Researcher: The target is a DUF4783 domain-containing protein from the Bacteroidota/Chlorobiota group.

Target sequence: MRTLLSFLILAWLGIPPGQVLAQTRGAGLLQVLEEAFGRGDVEALIERAAPRVEIAFFEPSRPYSQGQARYVLKMFFRDYPPRRFRLRDSYRTHNGWLAEGDYWYGRQREPLRVYLRLQRRGARWELREILVEEGVK

Starting binder: MSEVERQIESLQRIVRAFAKRRGLPDVSLEITKEDDGNYRVAFTFGGRTKYFYLNAEDPEWVAKVLDIFEAVLDGEARSVLQ

The two are predicted to dock like this:
């Protein structure tokens, strides 16, 4: 009874029970990033980014400060308005996570491919690297 | 396609994408199934190739492969080459 009521309360608030615990772990951060990319939420991405984040939009990676990253991500979401972002695969490494996902945007049928790298810093996980590529057909 | 084959393709895509965008010359990952059901991993970087075998039943096999690549991304590639 109490367990069922707890699930119903969390479901009413829209909070999955595992997401609260997972936000302090790498897998939970991937879930947060998936949602943030899917709605074009630049601030949610920057809140979870390393102080310097590597970003590549179809070209070689460059390091960006959080302020610079905010600007280029805003431009990206303006130029490629998200419809849906879905992580396809994610893999734990010794000090991080690597993931790939599909990014549907605008009126385009074919998604872009986005790769994410997370790295642990102390007790927290941070978004370290973002790659945006043409999609896999 | 089996789940392991799908994971192999995913891992190869990930390695290729990060290596390309980081300007890391001659970095590649090749994973092939051997006759005994194990997997042979060939990780190339710096003009050298390291080989090792993975038991697909090892739940940590993916992490073992990617720990090497993570070291490359973090600039620790020389210790891996030796």
């Amino acid at each position: 009874m109490r367990t069922l009521l707890s699930f119903l309360i969390l479901a009413w608030l829209g909070i999955p029970p595992g997401q609260v615990l997972a936000q302090t772990r790498g897998a939970g951060l991937l879930q947060v990033l998936e949602e943030a990319f899917g709605r074009g939420d630049v601030e949610a991405l920057i809140e979870r980014a390393a102080p310097r984040v590597e970003i590549a939009f179809f070209e070689p990676s460059r390091p960006y400060s959080q302020g610079q990253a905010r600007y280029v991500l805003k431009m990206f979401f303006r130029d490629y308005p998200p419809r849906r972002f879905r992580l396809r695969d994610s893999y734990r490494t010794h000090n991080g996570w690597l993931a790939e996902g599909d990014y549907w945007y605008g009126r385009q049928r074919e998604p872009l491919r986005v790769y994410l790298r997370l790295q642990r810093r102390g007790a927290r996980w941070e978004l370290r690297e973002i790659l945006v590529e043409e999609g896999v057909k | 396609m089996s789940e392991v084959e799908r994971q192999i393709e995913s891992l190869q895509r990930i390695v290729r994408a990060f290596a390309k965008r980081r300007g890391l010359p001659d970095v590649s990952l090749e994973i092939t199934k051997e006759d005994d059901g194990n997997y042979r991993v060939a990780f190339t970087f710096g003009g050298r190739t390291k080989y090792f075998y993975l038991n697909a039943e090892d739940p940590e096999w993916v992490a073992k492969v990617l720990d090497i690549f993570e070291a490359v991304l973090d600039g620790e590639a020389r210790s891996v080459l030796q």

Modeller: Every structure and every verdict here comes from computation, not from measurement.

Researcher: The first mutant changes the binder's glutamine 7 to phenylalanine, arginine 13 to histidine and glutamate 70 to leucine. What do the original residues touch?

Modeller: Gln7 grazes target Tyr91, Arg13 forms a salt bridge with target Glu100, and Glu70 hydrogen-bonds to the target's Thr93–Gly96 loop. The mutant ranks far worse. The bridge and Glu70's hydrogen bonds vanish. Phe7 reaches target Tyr91 while binder Leu11 and Val62 leave it, suggesting a disturbed fit.

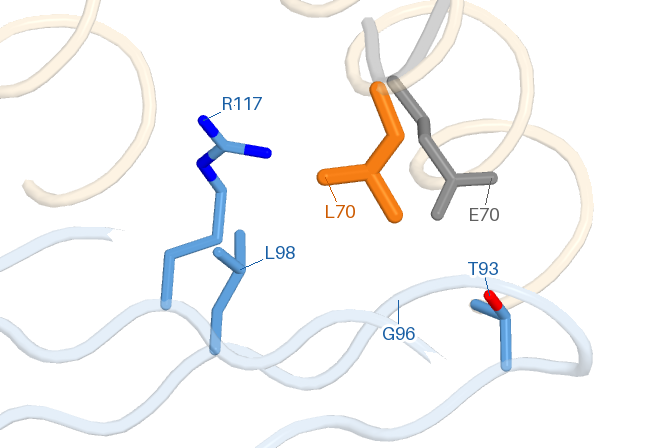
Glutamate 70 to leucine near target Thr93 and Gly96, with the old binder overlaid on the new pose, old side chain gray, new orange and target blue. The close-ups each come from a single predicted structure, whose polar contacts are dashed; the description keeps to bonds found in a majority of the models.

Researcher: What about arginine 13 to lysine with leucine 73 to glutamate?

Modeller: Arg13 pairs with target Glu100, and Leu73, on the second helix, rests against target Arg117. The predicted effect is strongly negative. Lys13 loses the pairing yet stays near the target's positive Arg113. Glu73 and binder Glu70 both bridge to Arg117, which may draw Glu70 away from the target loop.

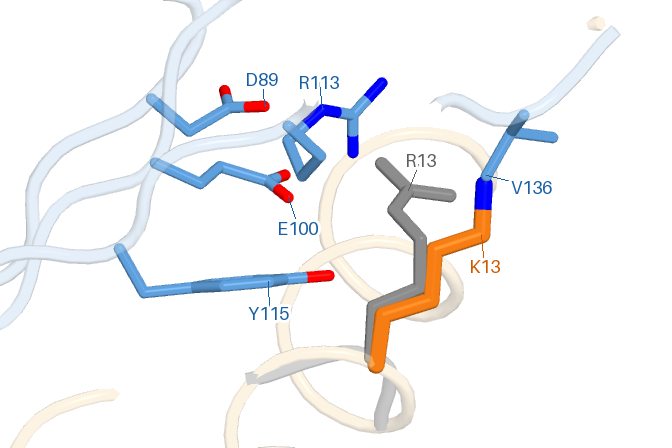
Arginine 13 to lysine beside target Glu100 and Arg113.

Researcher: And serine 10 to asparagine with isoleucine 14 to threonine?

Modeller: From the first helix, Ser10 hydrogen-bonds to target Asp89, Tyr91 and Glu100, while Ile14 sits among target Tyr91, Leu98, Glu100 and Tyr115. This is predicted to weaken binding greatly. Asn10 keeps only Asp89, and Thr14 only Leu98 and Tyr115. Smaller, polar threonine probably fills this largely hydrophobic patch poorly.

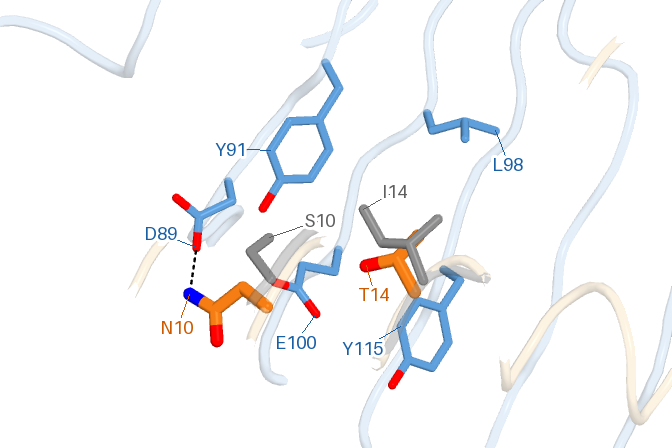
Serine 10 to asparagine and isoleucine 14 to threonine near target Asp89, Tyr91 and Leu98, with the old binder overlaid.

Researcher: Suppose we change arginine 21 to isoleucine, aspartate 67 to glutamate and glutamate 70 to arginine.

Modeller: Arg21 bridges to target Glu133 and hydrogen-bonds to target Phe58's backbone; Asp67 and Glu70 hold the target loop around His94. The mutant ranks much worse. All those polar links disappear. Arginine cannot accept hydrogen bonds as glutamate does, which may contribute.

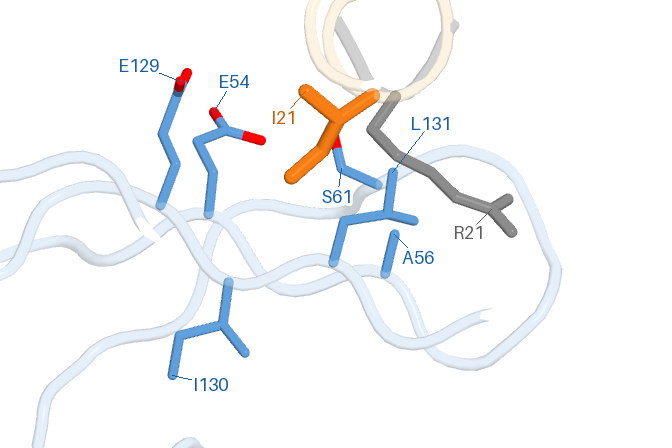
Arginine 21 to isoleucine near target Ala56, Ser61 and Leu131, with the old binder overlaid.

Researcher: How about arginine 13 to alanine, arginine 21 to alanine and leucine 66 to methionine?

Modeller: The arginines pair with target Glu100 and Glu133, and Leu66 contacts target Tyr91, Thr93 and Leu98. The combination is predicted to be harmless, with no gain to keep. Met66 makes only light contact, but Ala21 retains backbone bonds to target Ser61, and binder Arg16 takes over Glu133. Neither original bridge seems essential.

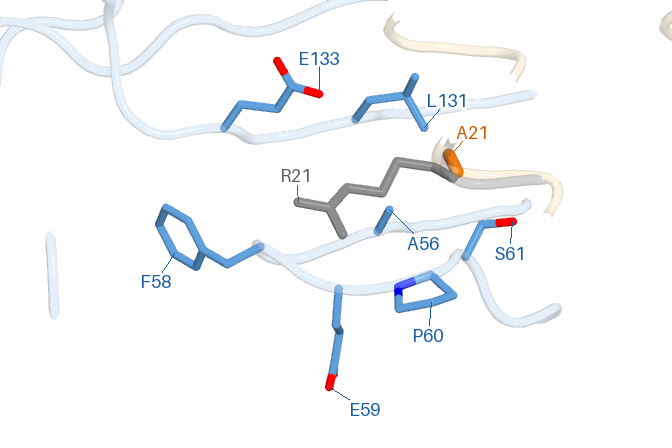
Arginine 21 to alanine beside target Ser61, Leu131 and Glu133.

Researcher: What of arginine 6 to proline, serine 10 to arginine and aspartate 67 to glutamate?

Modeller: Arg6 bridges to target Asp89 beside Ser10's hydrogen bonds, and Asp67 bonds to target His94's backbone. The predicted effect is negative. Glu67 keeps that bond, and Arg10 inherits the bridge but misses target Glu100. Pro6 has no lasting contact and may unsettle its helix.

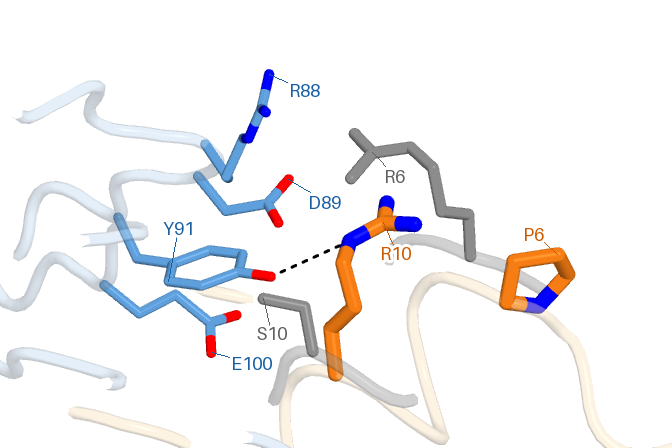
Arginine 6 to proline and serine 10 to arginine near target Asp89, Tyr91 and Glu100.

Researcher: Take alanine 17 to serine, aspartate 67 to serine and phenylalanine 69 to tyrosine.

Modeller: Ala17 lies against target Tyr115, Asp67 bonds to target His94, and Phe69 brushes target Leu98. These mutations are predicted to be very damaging. Yet Ser67 and Tyr69 keep similar contacts, and Ser17 adds hydrogen bonds to target Tyr115 and Glu133. The contacts offer little explanation.

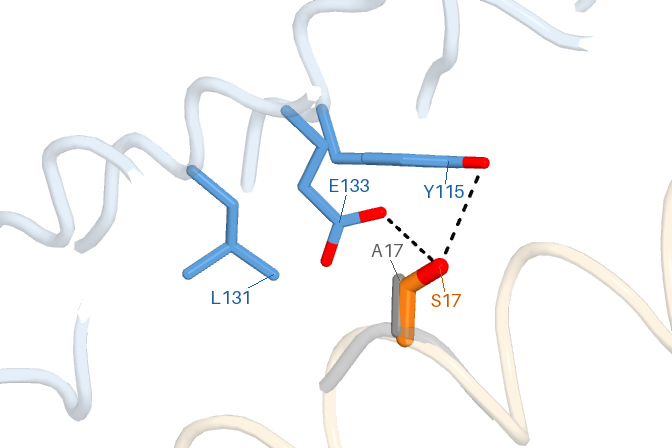
Alanine 17 to serine beside target Tyr115 and Glu133.

Researcher: And glycine 23 to glutamine with aspartate 67 to serine?

Modeller: Gly23, in the loop after the first helix, has no stable contact; Asp67 lies against target His94 and bonds to its backbone. The pair is predicted to be advantageous, and both are kept in the best design so far. Ser67 preserves the bond, and Gln23 reaches target Pro60, perhaps extending the interface. The previous mutant's trouble therefore probably involves position 17 or 69.

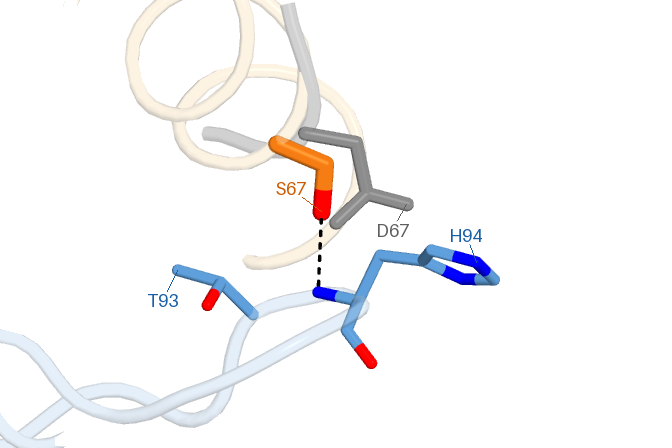
Aspartate 67 to serine beside target Thr93 and His94.

Researcher: From there, what about leucine 11 to tryptophan and arginine 13 to tryptophan?

Modeller: Leu11 contacts target Tyr91; Arg13 pairs with target Glu100 and here also touches target Val136. The mutant ranks worse. The rings keep Tyr91 and Val136, but the bridge goes. Since an earlier mutant tolerates that loss, bulk is the likelier problem.

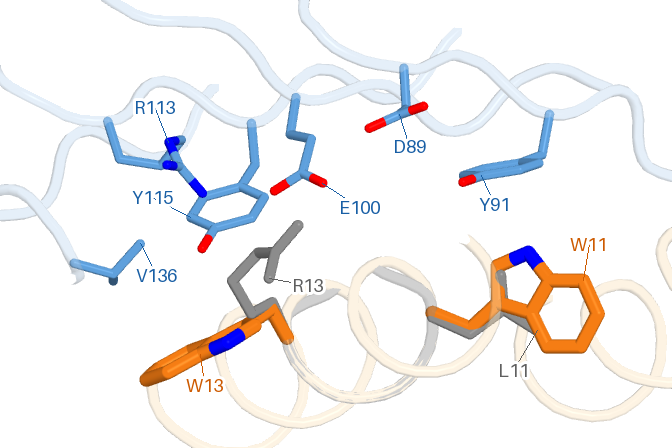
Leucine 11 to tryptophan and arginine 13 to tryptophan near target Tyr91, Glu100 and Val136.

Researcher: Consider glutamine 7 to valine, leucine 11 to tryptophan and arginine 21 to lysine.

Modeller: Gln7 skims target Tyr91, Leu11 rests on it, and Arg21 spans target Phe58, Glu59 and Glu133. This is predicted to be harmful. Val7 and Trp11 both meet Tyr91, possibly crowding it, while Lys21 forms no bridge to Glu133.

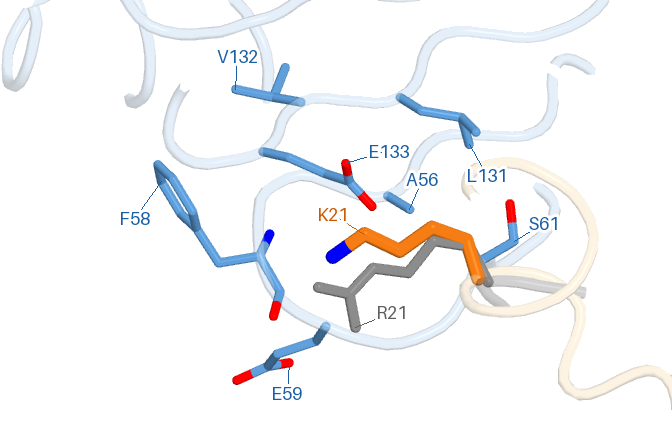
Arginine 21 to lysine near target Ala56, Phe58 and Glu133.

Researcher: What happens with phenylalanine 18 to leucine, arginine 21 to aspartate and aspartate 74 to phenylalanine?

Modeller: Phe18 covers target Leu98, Tyr115, Arg117, Glu129 and Leu131. Arg21 bridges to target Glu133, and Asp74 to target Arg117. The mutations are predicted to weaken binding. Leu18 makes only glancing contact, Phe74 trades its bridge for packing, and Asp21 sits near the target's negative Glu129, a plausible source of repulsion.

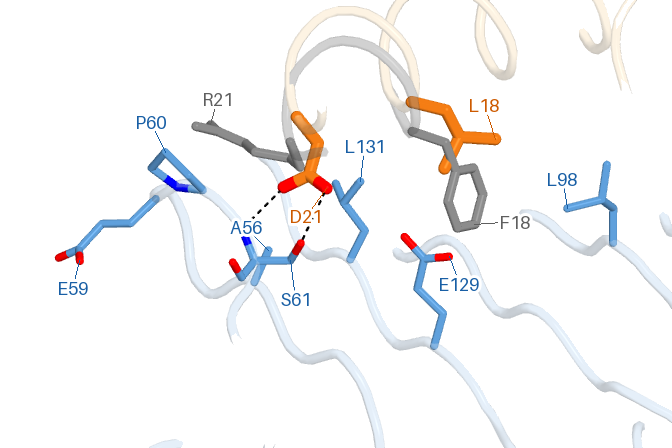
Phenylalanine 18 to leucine and arginine 21 to aspartate near target Ser61, Glu129 and Leu131.

Researcher: And leucine 11 to valine with glutamate 70 to alanine?

Modeller: Leu11 touches target Tyr91, and Glu70 hydrogen-bonds to target Thr93, Asn95 and Gly96. Both together are predicted to be tolerated, leaving the best design so far unchanged. Val11 still reaches Tyr91, and Ala70 simply rests on Thr93. Glu70's bonds appear dispensable, at least with a small replacement.

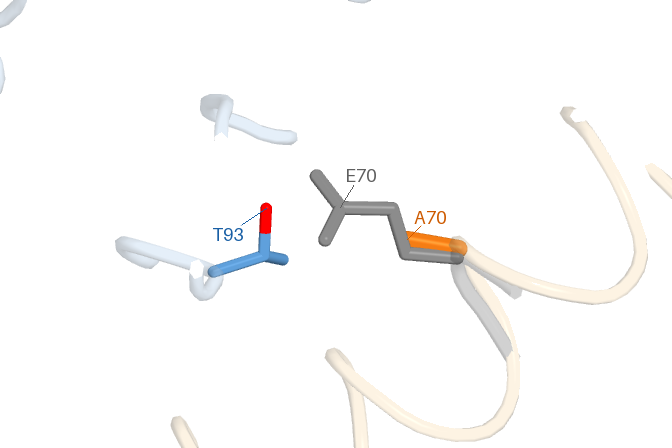
Glutamate 70 to alanine beside target Thr93, with the old binder overlaid.

Researcher: How does isoleucine 14 to leucine with arginine 21 to lysine fare?

Modeller: Ile14 fits between target Tyr91, Leu98, Glu100 and Tyr115, and Arg21 pairs with target Glu133. The predicted effect is negative. Leu14 loses Glu100, and Lys21 loses the bridge. Isoleucine's shape may matter, though these conservative mutations cannot be judged separately.

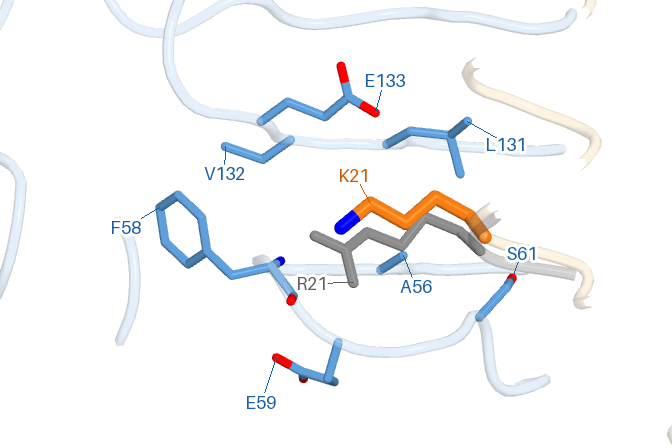
Arginine 21 to lysine beside target Phe58, Leu131 and Glu133.

Researcher: What about phenylalanine 18 to leucine with alanine 63 to phenylalanine?

Modeller: Phe18 spreads across the target's strands, while Ala63 just grazes target Arg92. The mutant ranks about level and is not adopted. Leu18 retains only target Glu129 and Leu131, but Phe63 lies along target Arg92, Thr93 and His94. The gain may offset the loss.

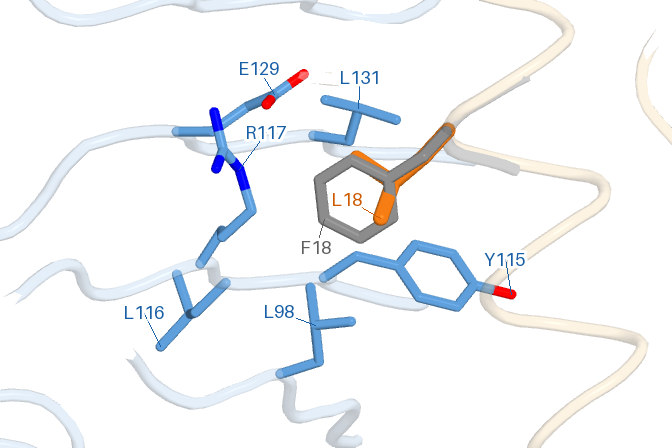
Phenylalanine 18 to leucine near target Leu98, Glu129 and Leu131.

Researcher: Take leucine 66 to tyrosine, leucine 73 to valine and aspartate 74 to glutamine.

Modeller: Leu66 contacts target Tyr91 and Leu98. Leu73 and Asp74 engage target Arg117, and Asp74 also bonds to target Gln119. This is predicted to be severely damaging. Tyr66 swaps Tyr91 for target Thr93, while Val73 and Gln74 lose steady contact. Shortening one and neutralizing the other probably loosens this end of the helix.

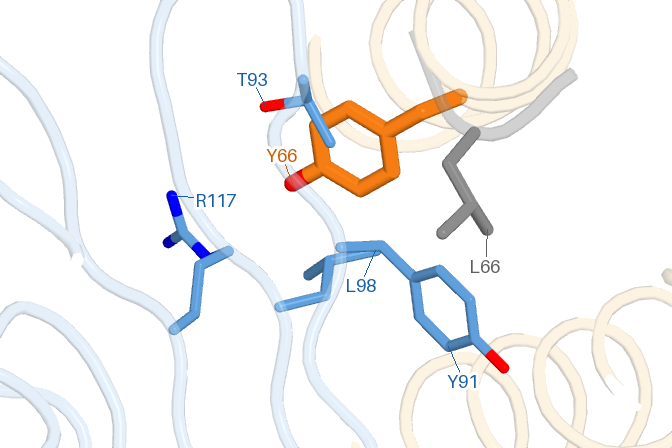
Leucine 66 to tyrosine among target Tyr91, Thr93 and Leu98.

Researcher: And valine 62 to phenylalanine, alanine 63 to glutamine and leucine 73 to tryptophan?

Modeller: Val62 rests on target Tyr91, Ala63 brushes target Arg92, and Leu73 lies against target Arg117. The mutant ranks worse. Gln63 gains a hydrogen bond to Arg92's backbone and Trp73 one to target Glu129, but binder Phe18 and Leu66 leave target Leu98. The added bulk may disrupt the central packing.

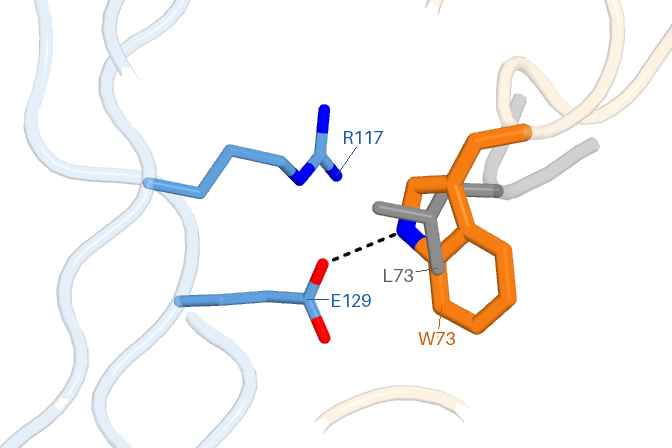
Leucine 73 to tryptophan beside target Arg117 and Glu129.

Researcher: What about leucine 11 to valine, valine 62 to proline and alanine 63 to glycine?

Modeller: Leu11 and Val62 both touch target Tyr91, and Ala63 skims target Arg92. This is predicted to strengthen binding, and all three mutations are kept. Val11 and Pro62 still meet Tyr91, and Gly63 lightly touches target Tyr91 through Thr93. Compact residues might seat the helices more closely, but the contacts change too little to say.

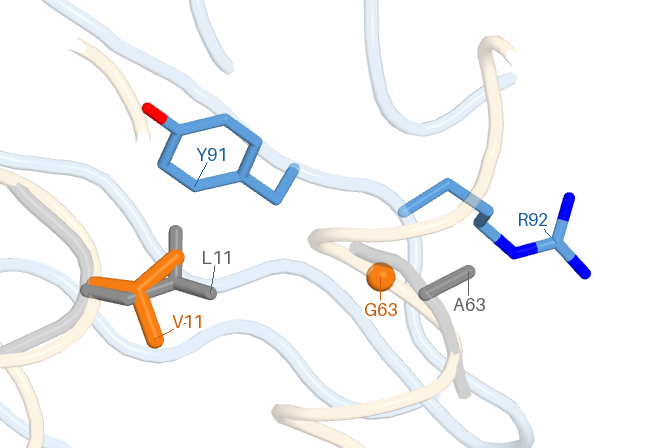
Leucine 11 to valine and alanine 63 to glycine near target Tyr91 and Arg92.

Researcher: Which design is best overall?

Modeller: That one, carrying Val11, Gln23, Pro62, Gly63 and Ser67. It ranks far better than the start, with a confidently predicted interface.

Final binder: MSEVERQIESVQRIVRAFAKRRQLPDVSLEITKEDDGNYRVAFTFGGRTKYFYLNAEDPEWPGKVLSIFEAVLDGEARSVLQ

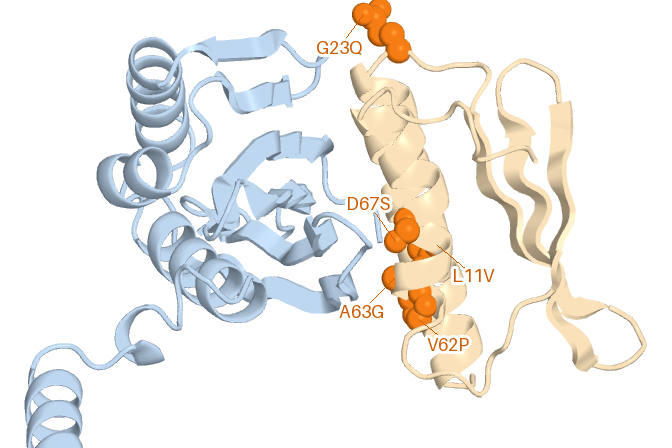
The final complex, with the target pale blue, the binder pale orange and side chains differing from the start as orange spheres.

Researcher: So what does this target want from a binder?

Modeller: The predictions favor two helices covering target Tyr91, Leu98 and Tyr115 with hydrophobic binder residues: Ile14, Ala17, Phe18 and Leu66. They favor small, polar Ser10 near target Asp89 and Glu100, and Leu73 with acidic Asp74 at target Arg117. Compact residues suit binder positions 11 and 62, and serine at 67 suffices for target His94's backbone. Binder Arg13, Arg21 and Glu70 supply polar links, though mutants with alanine there hold level.

They disfavor large rings at binder positions 7, 11 and 62, around target Tyr91, as well as longer side chains at 10 and an acid at 21, near target Glu129. Extra hydrogen bonds alone do not ensure a better rank. Since every mutant combines mutations, each preference for a single position remains an inference.